# Mutating a minibinder against a bacterial CDGSH domain

The surface covered by the binder combined strands bearing aliphatic and tyrosine side chains with a loop presenting a small leucine and alanine patch, accessible backbone groups and an aspartate. It belonged to the target, a bacterial iron-binding zinc finger CDGSH type domain-containing protein.

Target sequence: MSDKAILADNKPIKVTLVQGQQYYFCCCGRSLAQPYCDGSHAKTDLKPKIFTAKKSGPVMLCRCKHSKNLPYCDGSHSQF

Starting minibinder, 66 residues: SPPSEEEWEEINPRMSIIIHQLPPREAVRLLRVLVRRLERVLRVDPNNVRARRLLGRMREVIRELQ

Binder helix 1 ran across both parts of the site, from target V15 past Y23 and Y36 to Y24, C37 and D38. Helix 3 met the target loop at L32, A33 and D38. All structures and binding effects described here were predicted by computation, and none was measured. Each candidate was made from, and compared with, the best design so far, called the working design.

## 1. E9L

E9L was predicted to diminish binding. The glutamate on binder helix 1 had rested against target V15, and leucine kept that contact, while binder N12 gained a hydrogen bond to the backbone of target A33. Leucine beside valine is a reasonable hydrophobic pairing, so the contacts did not explain the decline. The mutation was dropped.

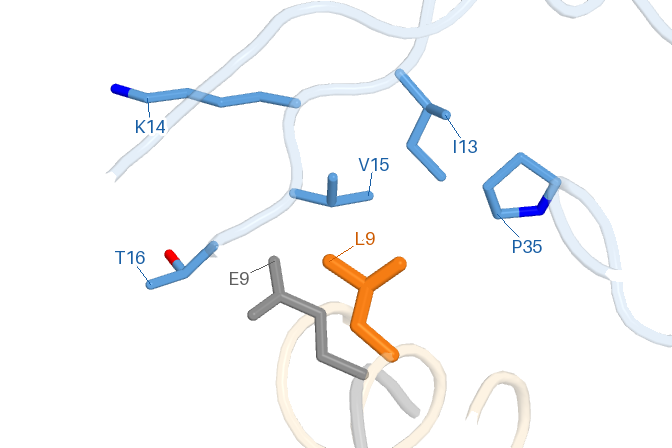
E9L is shown with the old side chain in gray, the new one in orange, and target I13, K14, V15, T16 and P35 in blue. Here and below, any dashes link polar atoms that lie close in one sampled model; only those that persist from model to model count as bonds in the text.

## 2. L54K

With L54K, the modelled interaction got much weaker. The leucine on binder helix 3 had lain against target L32 and A33, and the lysine variant could not be placed reliably on the target. A charged group probably suited this nonpolar patch poorly, since burying it means shedding water. L54 stayed.

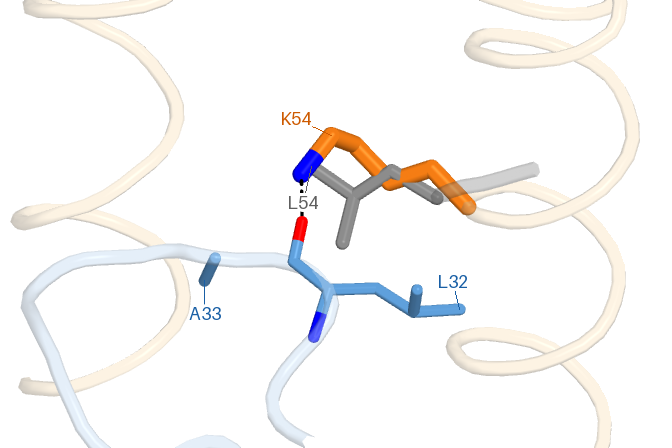
Binder mutation L54K is shown beside target L32 and A33.

## 3. N12E

N12E was predicted to diminish binding sharply and was discarded. The helix 1 asparagine had touched target A33 and hydrogen-bonded to the backbone of target Q34, whereas the variant had no dependable binding arrangement. Glutamate lacks the amide's hydrogen bond donor and adds both length and negative charge, any of which may have been unwelcome against the loop.

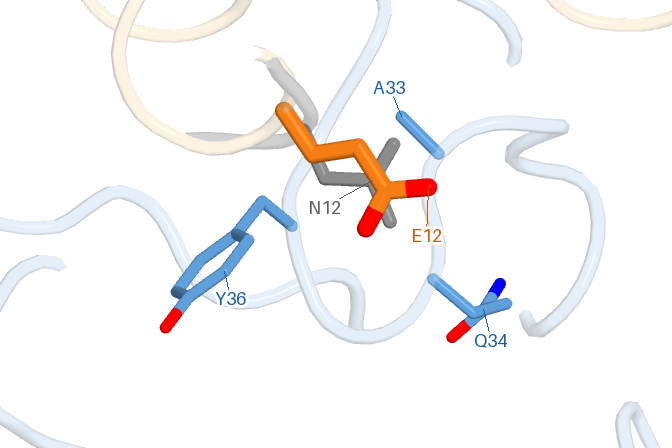
N12E appears with target A33, Q34 and Y36.

## 4. I19D

The modelled interaction became far weaker with I19D. The helix 1 isoleucine had leaned on target D38, and the variant's position on the target was uncertain. Replacing a hydrocarbon side chain with an acid next to another acid plausibly introduced repulsion. The starting sequence remained the working design.

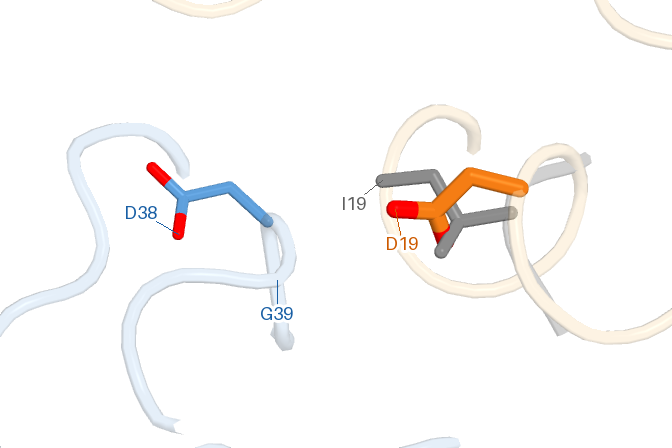
The I19D variant is laid onto the earlier design's pose, near target D38 and G39.

## 5. E9Q

E9Q was predicted to boost binding. Glutamine preserved the contact with target V15 and added hydrogen bonds to the backbone of target K14 and T16. It is nearly the same shape as glutamate, but its amide can donate hydrogen bonds to backbone carbonyls. That ability, which leucine also lacks, was a likely source of the gain. This candidate became the working design.

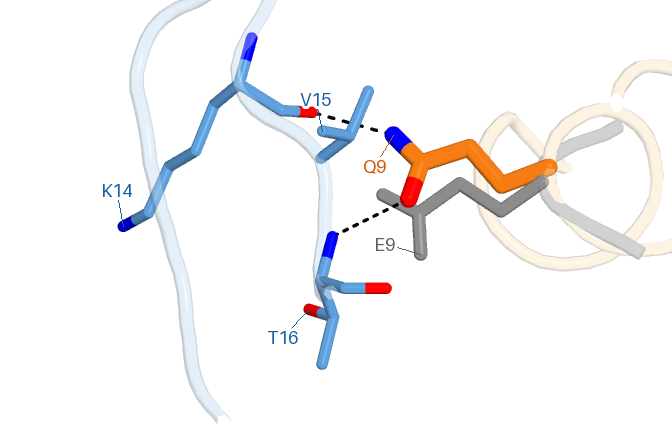
E9Q is shown alongside target K14, V15 and T16.

## 6. E5Q/N12E

E5Q/N12E made the modelled interaction much weaker, and neither mutation was kept. On helix 1, E5 had only grazed target I13, while Q5 hydrogen-bonded to the backbone of target K14. Binder Q9 lost its own bond there, though it gained contact with target T16. Binder E12 still touched target A33 but lacked the bond to Q34, and binder R53 and L54 both lost contact with target L32. Given its earlier result alone, N12E was the likelier cause.

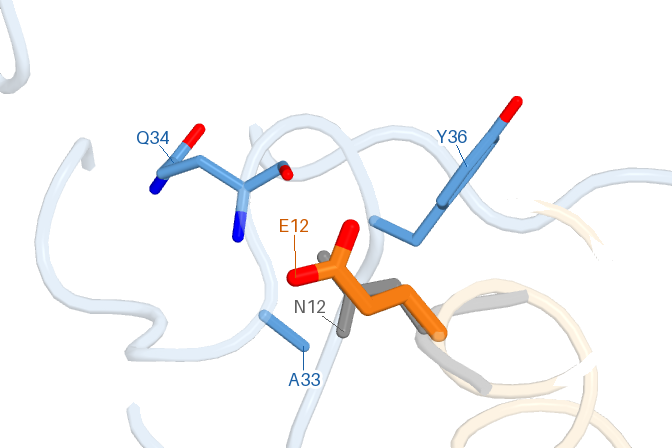
The N12E mutation is drawn with target A33, Q34 and Y36.

## 7. E60K

Predicted binding diminished with E60K. The helix 3 glutamate had made only glancing contact with target K43, and the replacement put a positive charge close to that lysine. Repulsion was the probable explanation, suggesting that charge mattered even at the rim of the interface. E60 was retained.

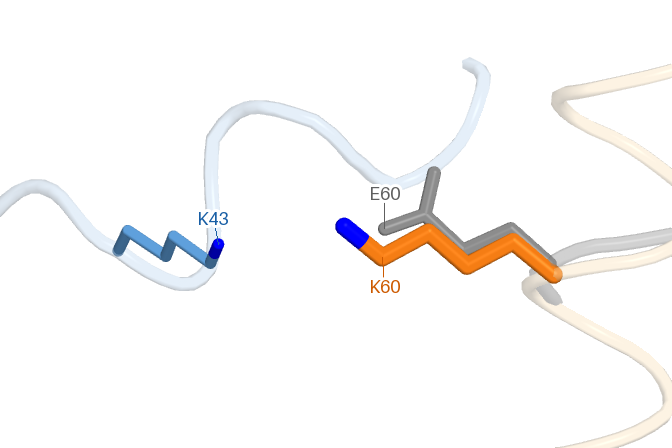
Binder mutation E60K is shown near target K43.

## 8. E5L/Q9E

E5L/Q9E was predicted to diminish binding greatly and was set aside. Binder E5 had been marginal to target I13, whereas Q9 had touched target V15 and bonded to the backbone of K14 and T16. The variant gave no trustworthy complex to inspect. Undoing the favorable glutamine probably contributed, but the effect of leucine at position 5 was not isolated.

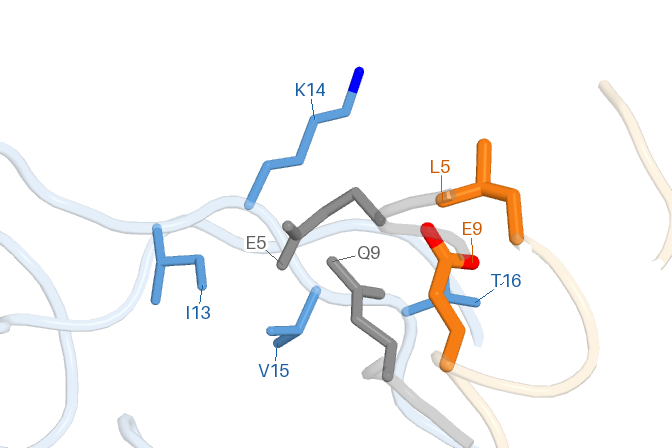
Q9E and E5L appear with target I13, K14, V15 and T16.

## 9. R57D

The modelled interaction got far weaker with R57D. From helix 3, arginine had lain against target L32 and D38, hydrogen-bonded to the backbone of D38 and G39, and formed a salt bridge with D38. The variant could not be positioned with confidence. Aspartate was presumably too short to replace those contacts and would have faced a like charge. R57 stayed.

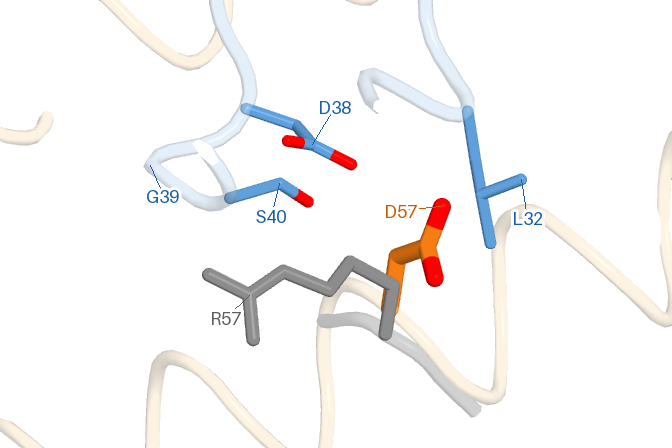
The R57D variant is overlaid on the earlier design's pose, with target L32, D38, G39 and S40.

## 10. N12H/E60Q

N12H/E60Q was predicted to diminish binding. Histidine kept the contact with target A33 and the bond to the Q34 backbone, and added a bond to the A33 backbone. Binder S16 also gained a hydrogen bond to the backbone of target C37, while Q60 made no lasting contact in place of the faint one with target K43. The added bonds did not account for the decline, and the cost could not be assigned to either mutation. Both were dropped.

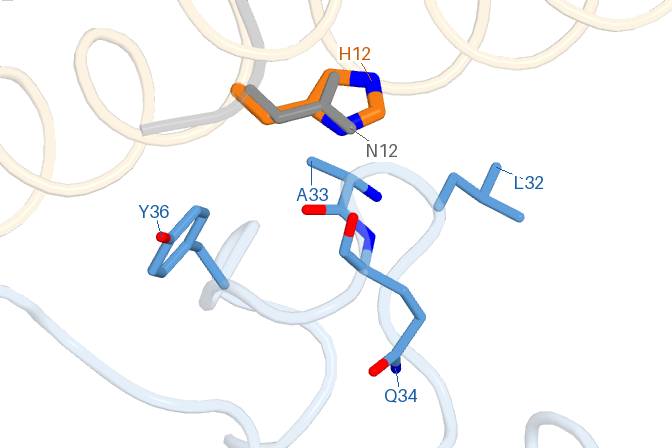
N12H is shown with target L32, A33, Q34 and Y36.

## 11. R57Q

R57Q left the modelled interaction much weaker and was rejected. Arginine had engaged target L32, D38 and G39, but no reliable arrangement emerged with glutamine. Because this replacement was neutral, repulsion alone seemed insufficient to explain the earlier aspartate result. The site appeared to need arginine's positive charge, its reach, or both.

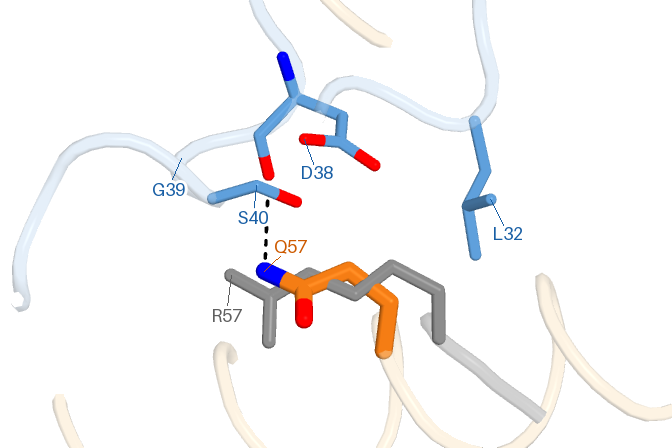
R57Q is drawn beside target L32, D38, G39 and S40.

## 12. I17L/I19F

Binding was predicted to diminish steeply with I17L/I19F. On helix 1, I17 had contacted target Y24 and I19 had contacted target D38; the variant's contacts were too uncertain to interpret. Both replacements were hydrophobic, so shape was the more plausible problem, whether from altered branching at 17 or a bulky ring at 19. The working design did not change.

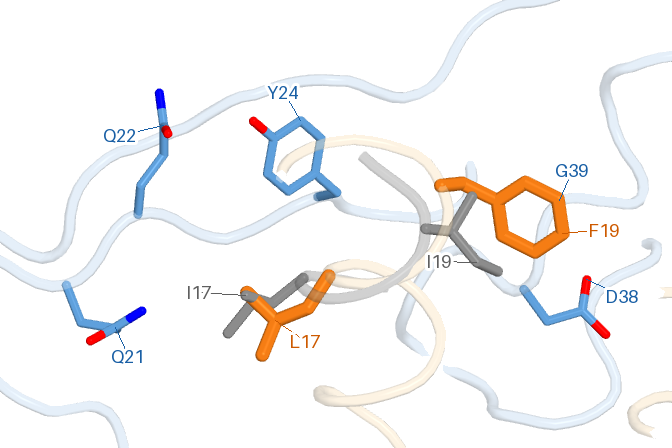
I19F and I17L appear with target Q21, Q22, Y24, D38 and G39.

## 13. L54W

With L54W, the modelled interaction became far weaker. Leucine had fitted against target L32 and A33, and the tryptophan variant found no convincing placement. Its indole was probably too large for the space. Together with L54K, this suggested a need for a nonpolar side chain of moderate size, and leucine was kept.

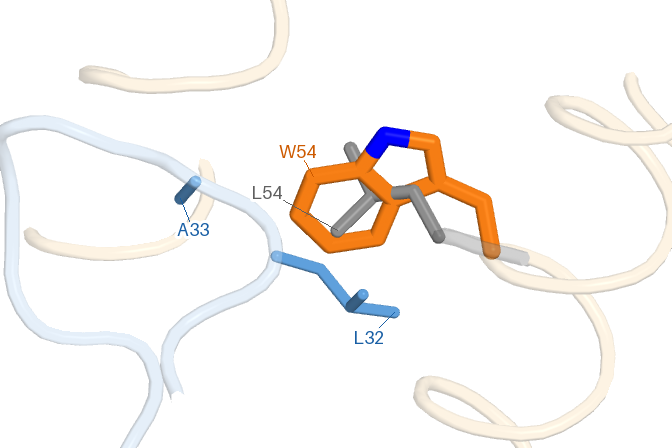
L54W is shown against target L32 and A33.

## 14. P13M

P13M was predicted to boost binding and was carried forward. Like proline, methionine lay against target Y23 and Y36. Nearby, binder S16 exchanged its close packing with target Y24 and C37 for contact with Y36 and a hydrogen bond to the C37 backbone. Binder Q9 gained contact with target I13 but lost its bond to K14. Flexible, sulfur-containing methionine may have fitted the aromatic rings better, and removing proline may also have relaxed helix 1.

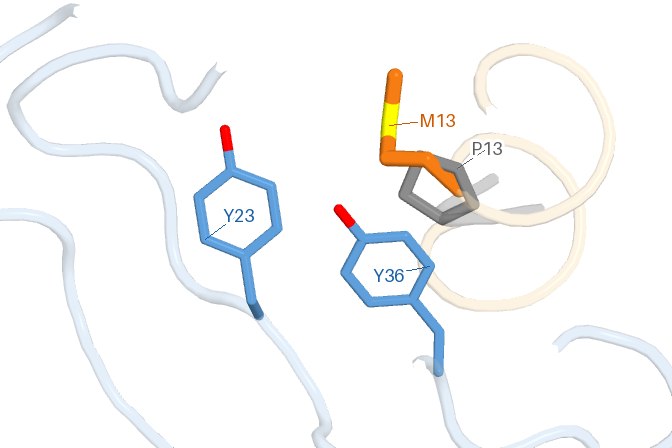
P13M is drawn with target Y23 and Y36.

## 15. N12S/I17N

The modelled interaction got stronger with N12S/I17N. Serine kept the contact with target A33 but gave up the bond to the Q34 backbone. Binder I17 had by then been resting on target Q21, while N17 only skimmed target Q21, Q22 and Y24. Binder Q9 regained its bond to the backbone of target K14. A smaller residue at 12 or a polar one at 17 may have let helix 1 settle better, though neither was tested alone. Both entered the working design.

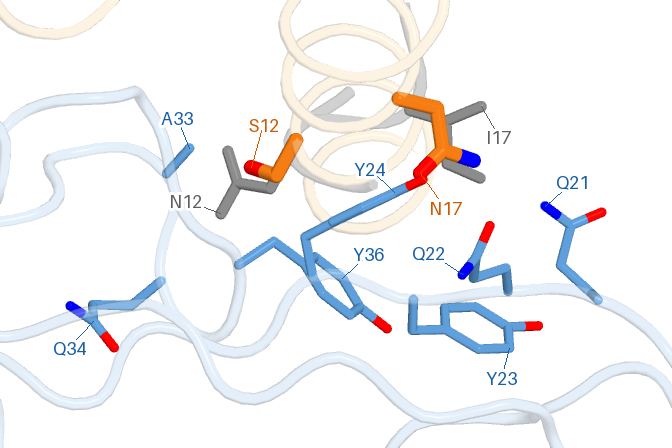
N12S and I17N are shown with target Q21 to Y24, A33, Q34 and Y36.

## 16. R57D

Repeated on the updated working design, R57D was again predicted to diminish binding severely. Arginine had still held target L32 and D38, including the salt bridge and backbone hydrogen bond to D38, and the variant had no well-defined binding position. The gains on helix 1 apparently could not compensate for losing this anchor, so R57 remained.

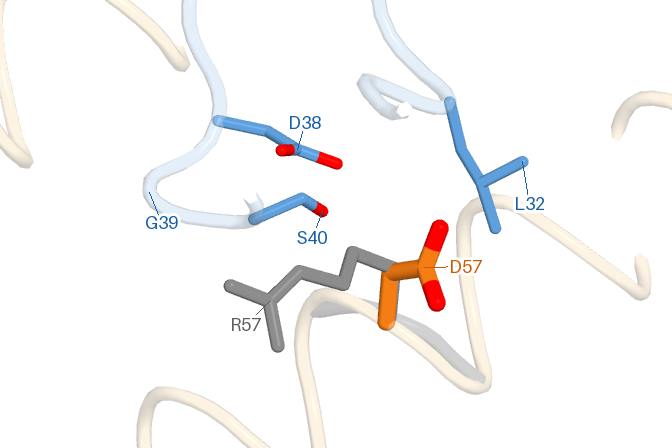
The R57D variant is superimposed on the earlier design's pose, beside target L32, D38, G39 and S40.

## 17. M15Y/N17M

M15Y/N17M made the modelled interaction much weaker. Both helix 1 positions gained contact locally: tyrosine reached target A33 as well as the D38 that methionine had touched, and M17 sat more firmly against target Q21. Elsewhere, binder Q9 lost its hydrogen bond to target K14, binder Q21 lost its bond to target Y24, and binder L54 lost contact with target A33. The larger side chains may have shifted the binder, although their separate effects were unknown. Neither was kept.

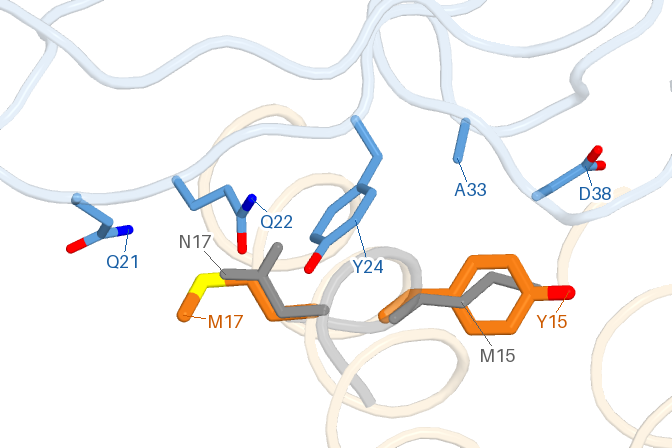
M15Y and N17M appear with target Q21, Q22, Y24, A33 and D38.

## The final design

The best design was candidate 15, which carried E9Q/N12S/P13M/I17N. Its modelled interaction was far stronger than that of the starting binder, and its interface was predicted with confidence.

Final sequence: SPPSEEEWQEISMRMSNIIHQLPPREAVRLLRVLVRRLERVLRVDPNNVRARRLLGRMREVIRELQ

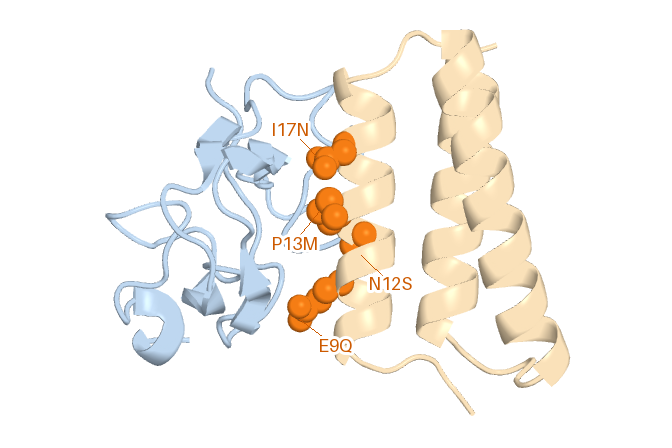
The whole final complex is shown with the target in pale blue, the binder in pale orange, and side chains that differ from the start as orange spheres.

## What the predictions favored

On binder helix 3, the predictions favored arginine at 57, pairing with target D38 and the loop backbone, and leucine at 54, covering target L32 and A33. On helix 1, they favored glutamine at 9, whose amide reached the backbone of target K14, and methionine at 13 against target Y23 and Y36. A small serine at 12 and a polar asparagine at 17 were favored as a pair, and isoleucine remained the preferred residue at 19. Binder S16, H20, Q21 and R53 also lined the interface but were never varied, so their preferences stayed open.

The predictions disfavored acids at binder positions 12, 19 and 57, neutral glutamine at 57, lysine or tryptophan at 54, and a positive charge at 60 beside target K43. Aromatic residues at 15 and 19 also fared badly, though only in paired mutations. Added contacts did not reliably strengthen the modelled interaction: this target appeared to favor side chains that matched its local charge and shape while leaving the rest of the interface seated.